The target was a DUF1484 family protein from Zoogloea sp., possibly just one domain of it: MNAKTSAAASISNDDIETCLTYCTQAFAQLEALLHVIKQQAPEHSITARLASLGEHLACEMENQVDCILEQLPAGDAITSEVTQ

The starting design was a minibinder of 94 residues: SSKELKKAIRKLGKLLEEDDPDDQEVGRLTNEVLKHFRKIKGPTKEMRKSANKANAYKNIILFPDLTDEQVKIAKEASKETAKAFLKAVEEAEN

Predicted structure:
Amino acid sequence: MNAKTSAAASISNDDIETCLTYCTQAFAQLEALLHVIKQQAPEHSITARLASLGEHLACEMENQVDCILEQLPAGDAITSEVTQ
Amino acid sequence: SSKELKKAIRKLGKLLEEDDPDDQEVGRLTNEVLKHFRKIKGPTKEMRKSANKANAYKNIILFPDLTDEQVKIAKEASKETAKAFLKAVEEAEN
């Protein structure tokens, strides 16, 4: 029946760190895109206000993901500095 | 090493003094500073965020359908962000 084990359920901290790093970069892309939209729109327009809200949301999401990144074991950096 | 970090910081700072610096070179030097900084210690949150933002504007500038005004806005934001990155690096180094 099941020729495969559940070994594929294992995910390393390095894989999680890489994925979350890409997420911070993606939210930074969204923030920058919304900044350009905001700046070219008429001041006080609905477009400028919506872009500003989106810019803030992207910034907040990047902050939340970065907080999780800070709490992950920085294994390679910490473990590779093992003293004698 | 600390010498290589200081050289990279100086190169980026000098590039940002130009009126219209090459945005791909700004991105490259930003990443070079991060590379050398990591040899000394982990980057701060402010360094990671400003580097992400500088690279984001570098990528936006490559989009072929932007108007001249959109490119100007992105270039100004790229330069401002890279300056903030350098400030964050210098504060973290001290």

The site lay on the target's helices. It had a largely nonpolar patch at Ala28, Ala32, Leu33 and Val36, glutamines at 25, 29, 39 and 40, and an acidic stretch at Glu62, Asp66 and Glu70. The binder faced it with its third and fourth helices.

All structures and binding effects here were computed, and none has been tested by experiment. Each variant was built on the baseline, meaning the best design up to that point.

## Variant 1: positions 23, 24 and 66

We begin with aspartate 23 to serine, glutamine 24 to glutamate and leucine 66 to methionine. Judged against the starting design, this variant's predicted hold on the target was firmer. Binder positions 23 and 24 sat in the second helix and 66 in a loop, and none made steady contact with the target before or after. The contacts therefore did not explain the gain, and no single mutation could take the credit. All three were carried forward as the new baseline.

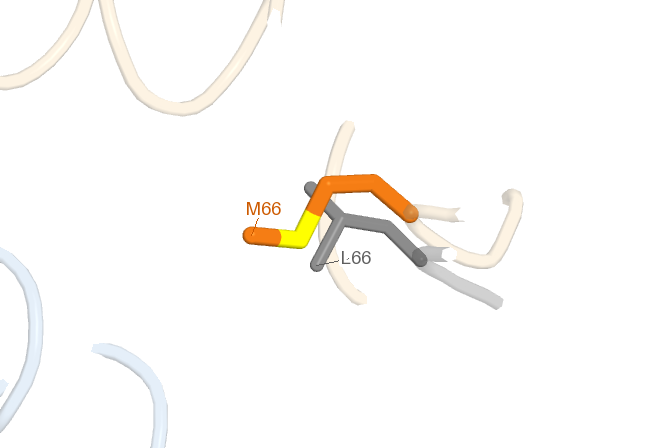
Leucine 66 to methionine, with no target residue near enough to draw; in the close-ups, old side chains are gray, new ones orange and target residues blue. The close-ups each come from a single predicted structure, whose polar contacts are dashed; only those that persist from model to model count as bonds in the text.

## Variant 2: position 73

With isoleucine 73 to phenylalanine, the modelled grip was no tighter or looser than before. From the fourth helix, Ile73 had rested against the target's Val36, Gln39 and Gln40. The ring kept Val36 and Gln39 but traded Gln40 for His35, which the binder's Tyr57 stopped touching. The extra bulk seemed to redistribute contact more than add to it, and isoleucine stayed.

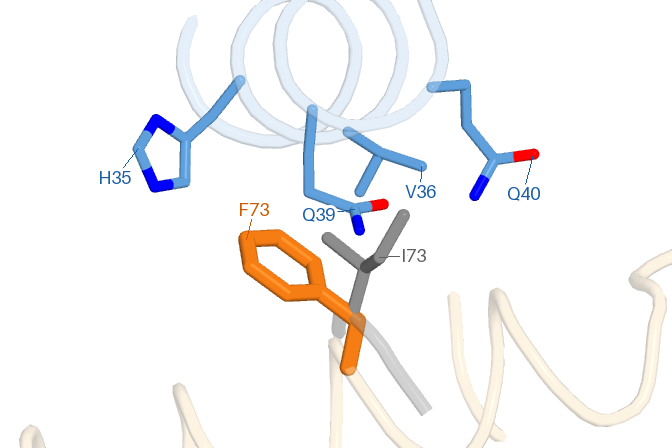
Isoleucine 73 to phenylalanine, with target His35, Val36, Gln39 and Gln40.

## Variant 3: position 11

When introduced into the first helix, lysine 11 to glutamate improved predicted binding. Neither side chain had a lasting contact with the target. Elsewhere, the binder's Lys45 left the target's Asp66, and its Lys53 lost a salt bridge to Glu31. Those losses offered no explanation for the gain, though they suggested that neither contact was essential. Glu11 joined the baseline.

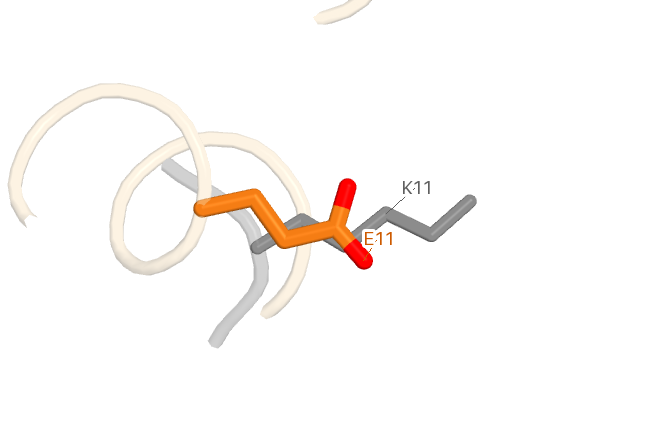
Lysine 11 to glutamate, with the old binder laid onto the new pose and no target residue close enough to show.

## Variant 4: positions 56, 69 and 70

When alanine 56 to valine, glutamate 69 to glutamine and glutamine 70 to valine went in together, predicted affinity fell sharply. Ala56, in the third helix, had nestled against the target's Gln29 and hydrogen bonded to it through the backbone. Valine touched Gln29 and Ala32 but lost that bond. In the fourth helix, the binder's Glu69 and Gln70 had both hydrogen bonded to the target's Gln40, which their replacements only grazed.

The whole pose shifted, and the binder's Arg48 lost its salt bridge to the target's Glu70. A branched side chain at 56 may have pried the helices apart, but the three effects could not be separated. The baseline stood.

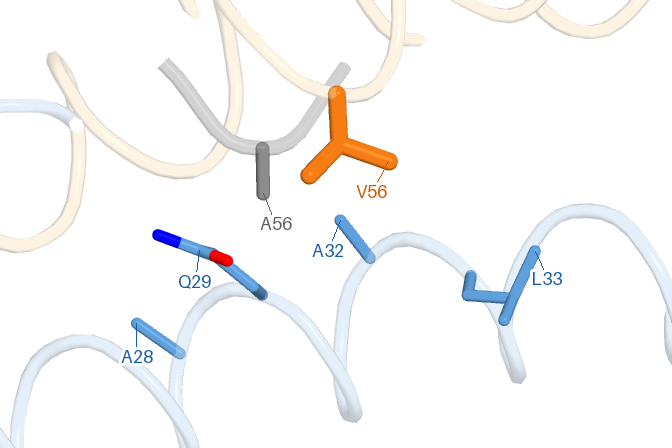
Alanine 56 to valine, beside target Ala28, Gln29, Ala32 and Leu33.

## Variant 5: position 57

Had tyrosine 57 to phenylalanine been adopted, the target would have been held about equally tightly in the model. Both rings lay against the target's Ala32 and His35 from the third helix, so the hydroxyl appeared to contribute little. A hydrogen bond from the binder's Lys49 to the target's Asn63 also vanished without evident cost. Tyrosine was retained.

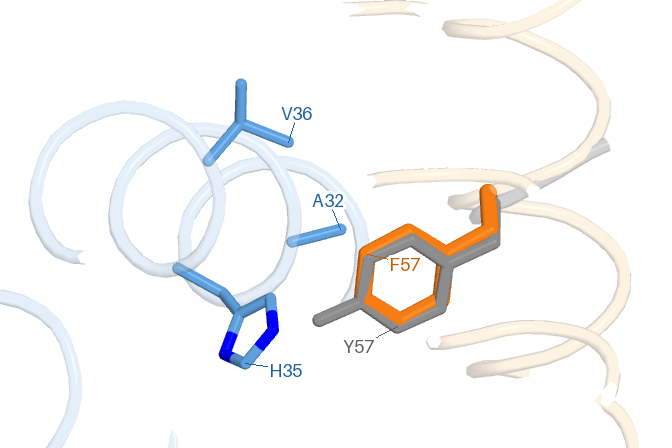
Tyrosine 57 to phenylalanine, facing target Ala32, His35 and Val36.

## Variant 6: position 69

Judged against the baseline, the glutamate 69 to histidine variant's computed hold was neither firmer nor looser. Histidine still leaned on the target's Gln40 but did not reproduce glutamate's hydrogen bond. That bond may have been worth little, as is common when water can serve as an alternative partner. Glutamate remained.

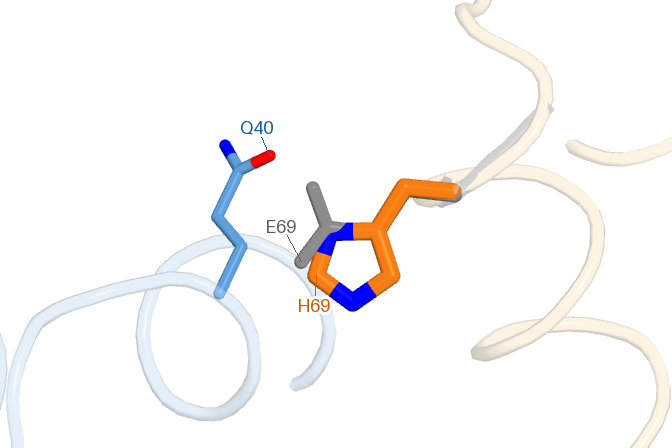
Glutamate 69 to histidine, next to target Gln40.

## Variant 7: position 70

The glutamine 70 to serine variant's predicted grip was much the same as before. Serine still hydrogen bonded to the target's Gln40 but gave up glutamine's packing against it and Val36. The binder's Ile60 also parted from Val36, and Glu69 lost its bond to Gln40. A small polar residue apparently sufficed here, but it was not carried forward.

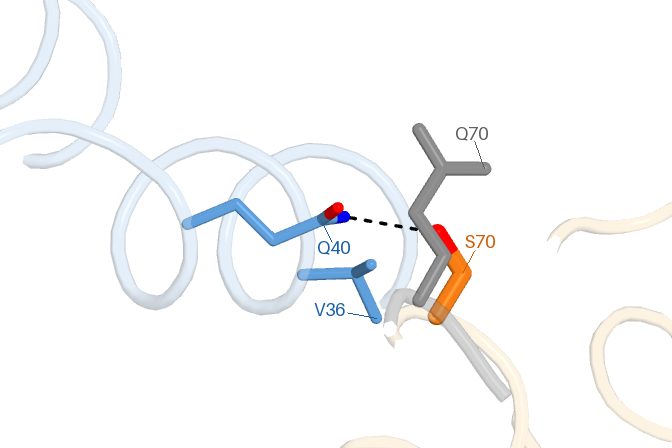
Glutamine 70 to serine, with target Val36 and Gln40.

## Variant 8: position 69

Introducing glutamate 69 to serine had no appreciable effect on modelled binding. The short side chain scarcely reached the target's Gln40, so both the hydrogen bond and the close fit went. The binder's Arg48 also stopped nestling against the target's Glu70, though their salt bridge survived. Position 69 seemed to carry little load, and the baseline was unchanged.

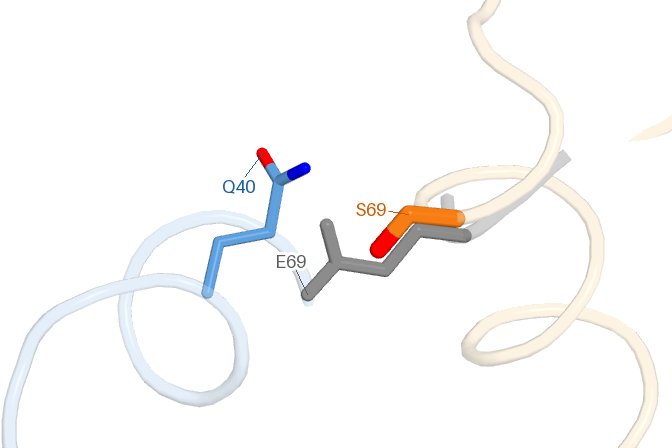
Glutamate 69 to serine, near target Gln40.

## Variant 9: position 69

When glutamate 69 to aspartate was put into the binder, predicted affinity held. One carbon shorter, aspartate kept the charge and the hydrogen bond to the target's Gln40 but lost the packing. Taken with histidine and serine, this suggested that neither interaction was required. Glutamate again stayed.

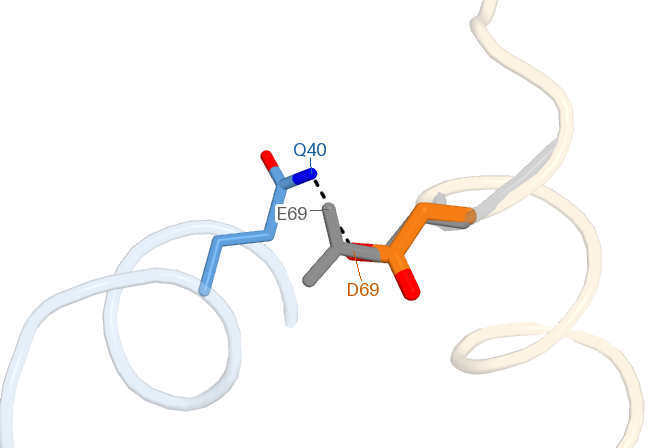
Glutamate 69 to aspartate, alongside target Gln40.

## Variant 10: position 48

With arginine 48 to lysine, the target was predicted to be held more weakly. From the third helix, Arg48 had formed salt bridges with the target's Asp66 and Glu70 and had lain against the latter. Lysine kept the bridges but not the packing. Since that packing had also gone harmlessly in variant 8, the difference may have been arginine's broad, flat guanidinium group, which offers carboxylates more ways to hydrogen bond. Arginine was kept.

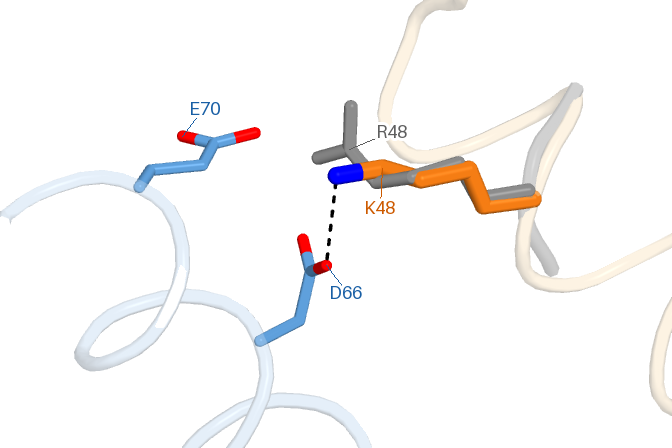
Arginine 48 to lysine, opposite target Asp66 and Glu70.

## Variant 11: position 48

Against the baseline, the arginine 48 to tyrosine variant's predicted hold was far looser. The uncharged ring found no steady partner, and the position's salt bridges to the target's Asp66 and Glu70 disappeared. The binder's Lys45 picked up Glu70 and its Lys53 paired with Glu31, evidently without making up the loss. Positive charge at 48 seemed to matter greatly, and the mutation was dropped.

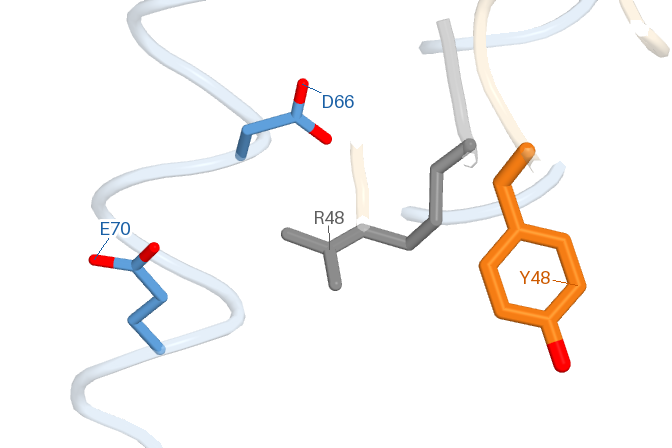
Arginine 48 to tyrosine, opposite target Asp66 and Glu70.

## Variant 12: positions 53, 56 and 70

Combining lysine 53 to alanine, alanine 56 to valine and glutamine 70 to histidine left the modelled grip far looser than before. The complex was too uncertain for new contacts to be read. In the baseline, Lys53 only brushed the target's Ala28 and Glu31, while Gln70, beside Val36 and Gln40, had tolerated serine. Valine at 56 was again a suspect, although histidine might also have fitted poorly. None was kept.

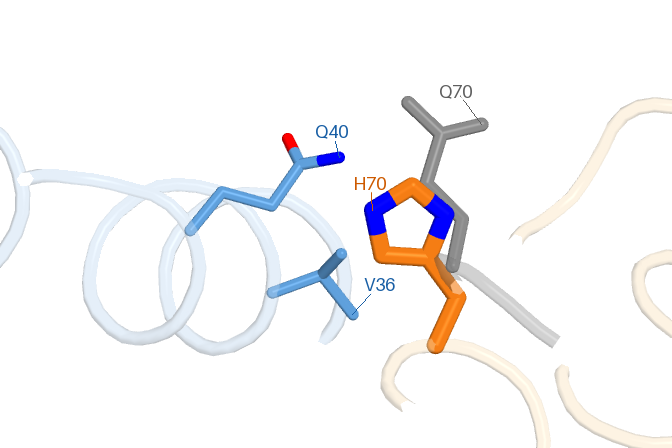
Glutamine 70 to histidine, with target Val36 and Gln40.

## Variant 13: positions 48, 56 and 69

Introduced together, arginine 48 to histidine, alanine 56 to tryptophan and glutamate 69 to histidine severely impaired predicted binding. No reliable arrangement emerged. His69 had been harmless alone, which pointed toward the other two. A mostly neutral histidine would be a poor partner for the target's Asp66 and Glu70, and tryptophan might not fit where alanine met Gln29. The baseline remained.

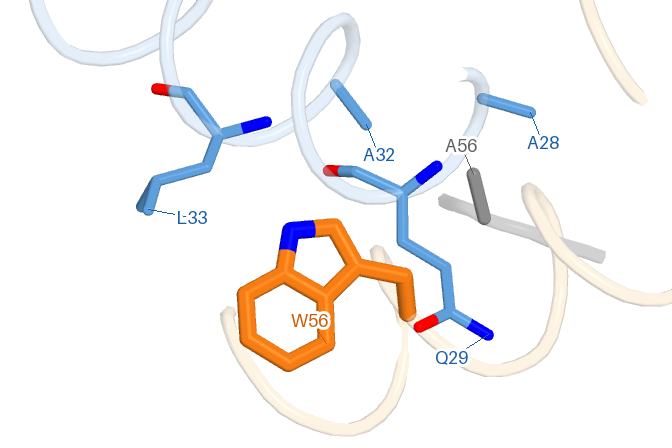
Alanine 56 to tryptophan, beside target Ala28, Gln29, Ala32 and Leu33.

## Variant 14: positions 49, 56 and 67

With lysine 49 to glutamine, alanine 56 to threonine and threonine 67 to methionine in the binder, computed affinity fell steeply. The binder could not be placed with confidence. Lys49's bond to the target's Asn63 had seemed dispensable in variant 5, and Thr67, in a loop, had only skimmed Gln40. Threonine branches like valine, so crowding at 56 was plausible but unproven. These mutations were discarded.

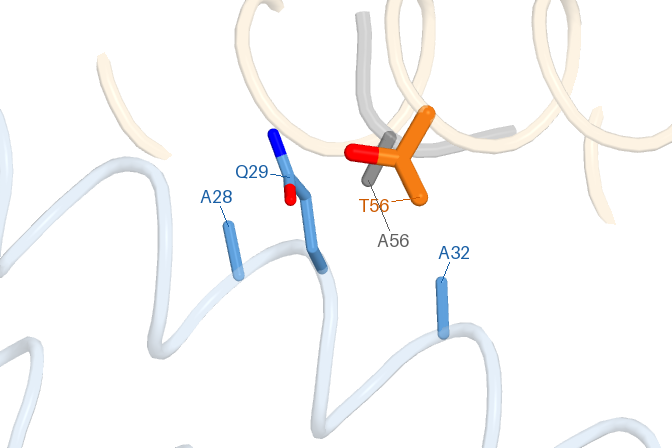
Alanine 56 to threonine, near target Ala28, Gln29 and Ala32.

## Variant 15: positions 48, 56 and 73

Had arginine 48 to lysine, alanine 56 to valine and isoleucine 73 to valine been adopted, the target would have been held far more weakly, by prediction. Again the model gave no dependable pose. Lys48 had already been costly alone, Val56 may have crowded the target's Gln29, and the shorter Val73 may have covered less of Val36, Gln39 and Gln40. The blame could not be divided, and the baseline stood.

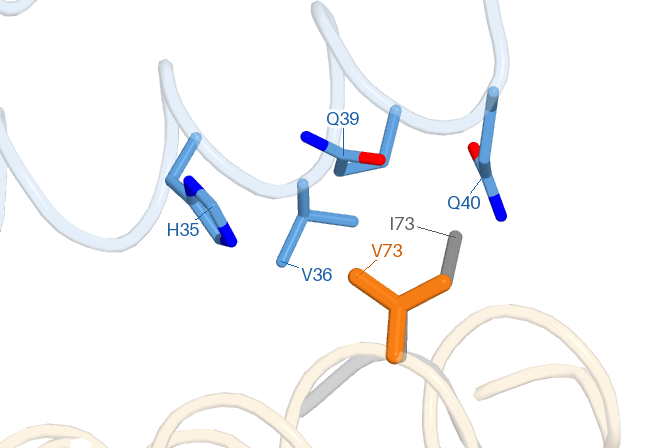
Isoleucine 73 to valine, with target His35, Val36, Gln39 and Gln40.

## Variant 16: position 45

Compared with the baseline, the lysine 45 to isoleucine variant's predicted hold was looser. Lys45, in the third helix, had rested on the target's Asn63. Isoleucine lay instead against Asp66, Cys67 and Glu70, and the binder's Arg48 fitted less closely against Glu70. Replacing a positive charge with a hydrocarbon beside those carboxylates probably cost more than the new contacts returned. Lysine stayed.

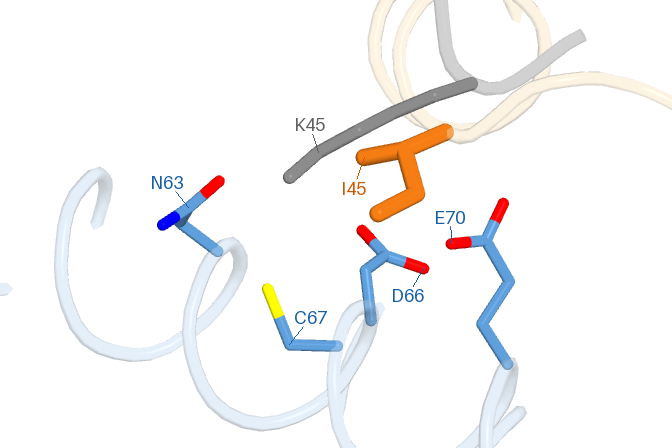
Lysine 45 to isoleucine, among target Asn63, Asp66, Cys67 and Glu70.

## The resulting design

The best design overall was variant 3: SSKELKKAIRELGKLLEEDDPDSEEVGRLTNEVLKHFRKIKGPTKEMRKSANKANAYKNIILFPDMTDEQVKIAKEASKETAKAFLKAVEEAEN

It carried Glu11, Ser23, Glu24 and Met66, had a confidently modelled interface, and was predicted to bind far better than the start. None of those residues made steady contact with the target, so the source of the gain remained unexplained.

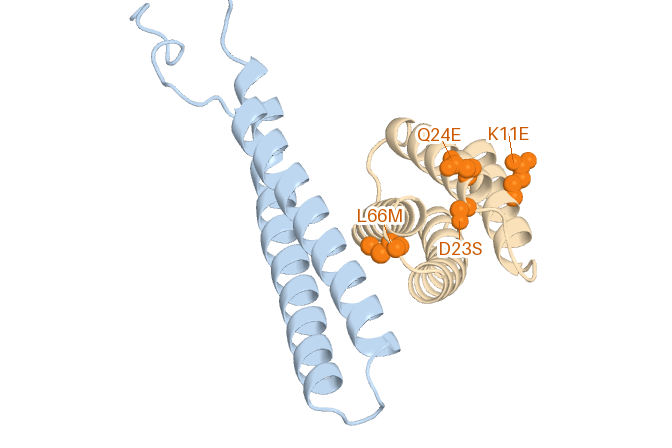
The final complex, with the target pale blue, the binder pale orange and the side chains that differ from the start as orange spheres.

## What this target wanted

At the target's Asp66 and Glu70, the predictions favored positive charge: arginine at binder position 48, ahead of lysine and far ahead of tyrosine, and lysine over isoleucine at 45. Against the target's Gln29 they favored alanine at 56. Every variant with something larger there fared much worse, though each also carried other mutations.

Over the target's Ala32, Leu33, His35 and Val36, the modelled interface used hydrophobic side chains: either aromatic ring tried at 57, isoleucine at 60, and isoleucine or phenylalanine at 73. The binder's Asn52 hydrogen bonded to the target's Thr24 and Glu62, and its Asn59 to Gln29, but positions 52, 59 and 60 were never varied. Near the target's Gln40, binder positions 69 and 70 accepted each polar replacement tried singly.

The predictions thus favored keeping Arg48, Lys45 and a small residue at 56, and avoiding uncharged side chains against the acidic stretch, even where they made new contacts.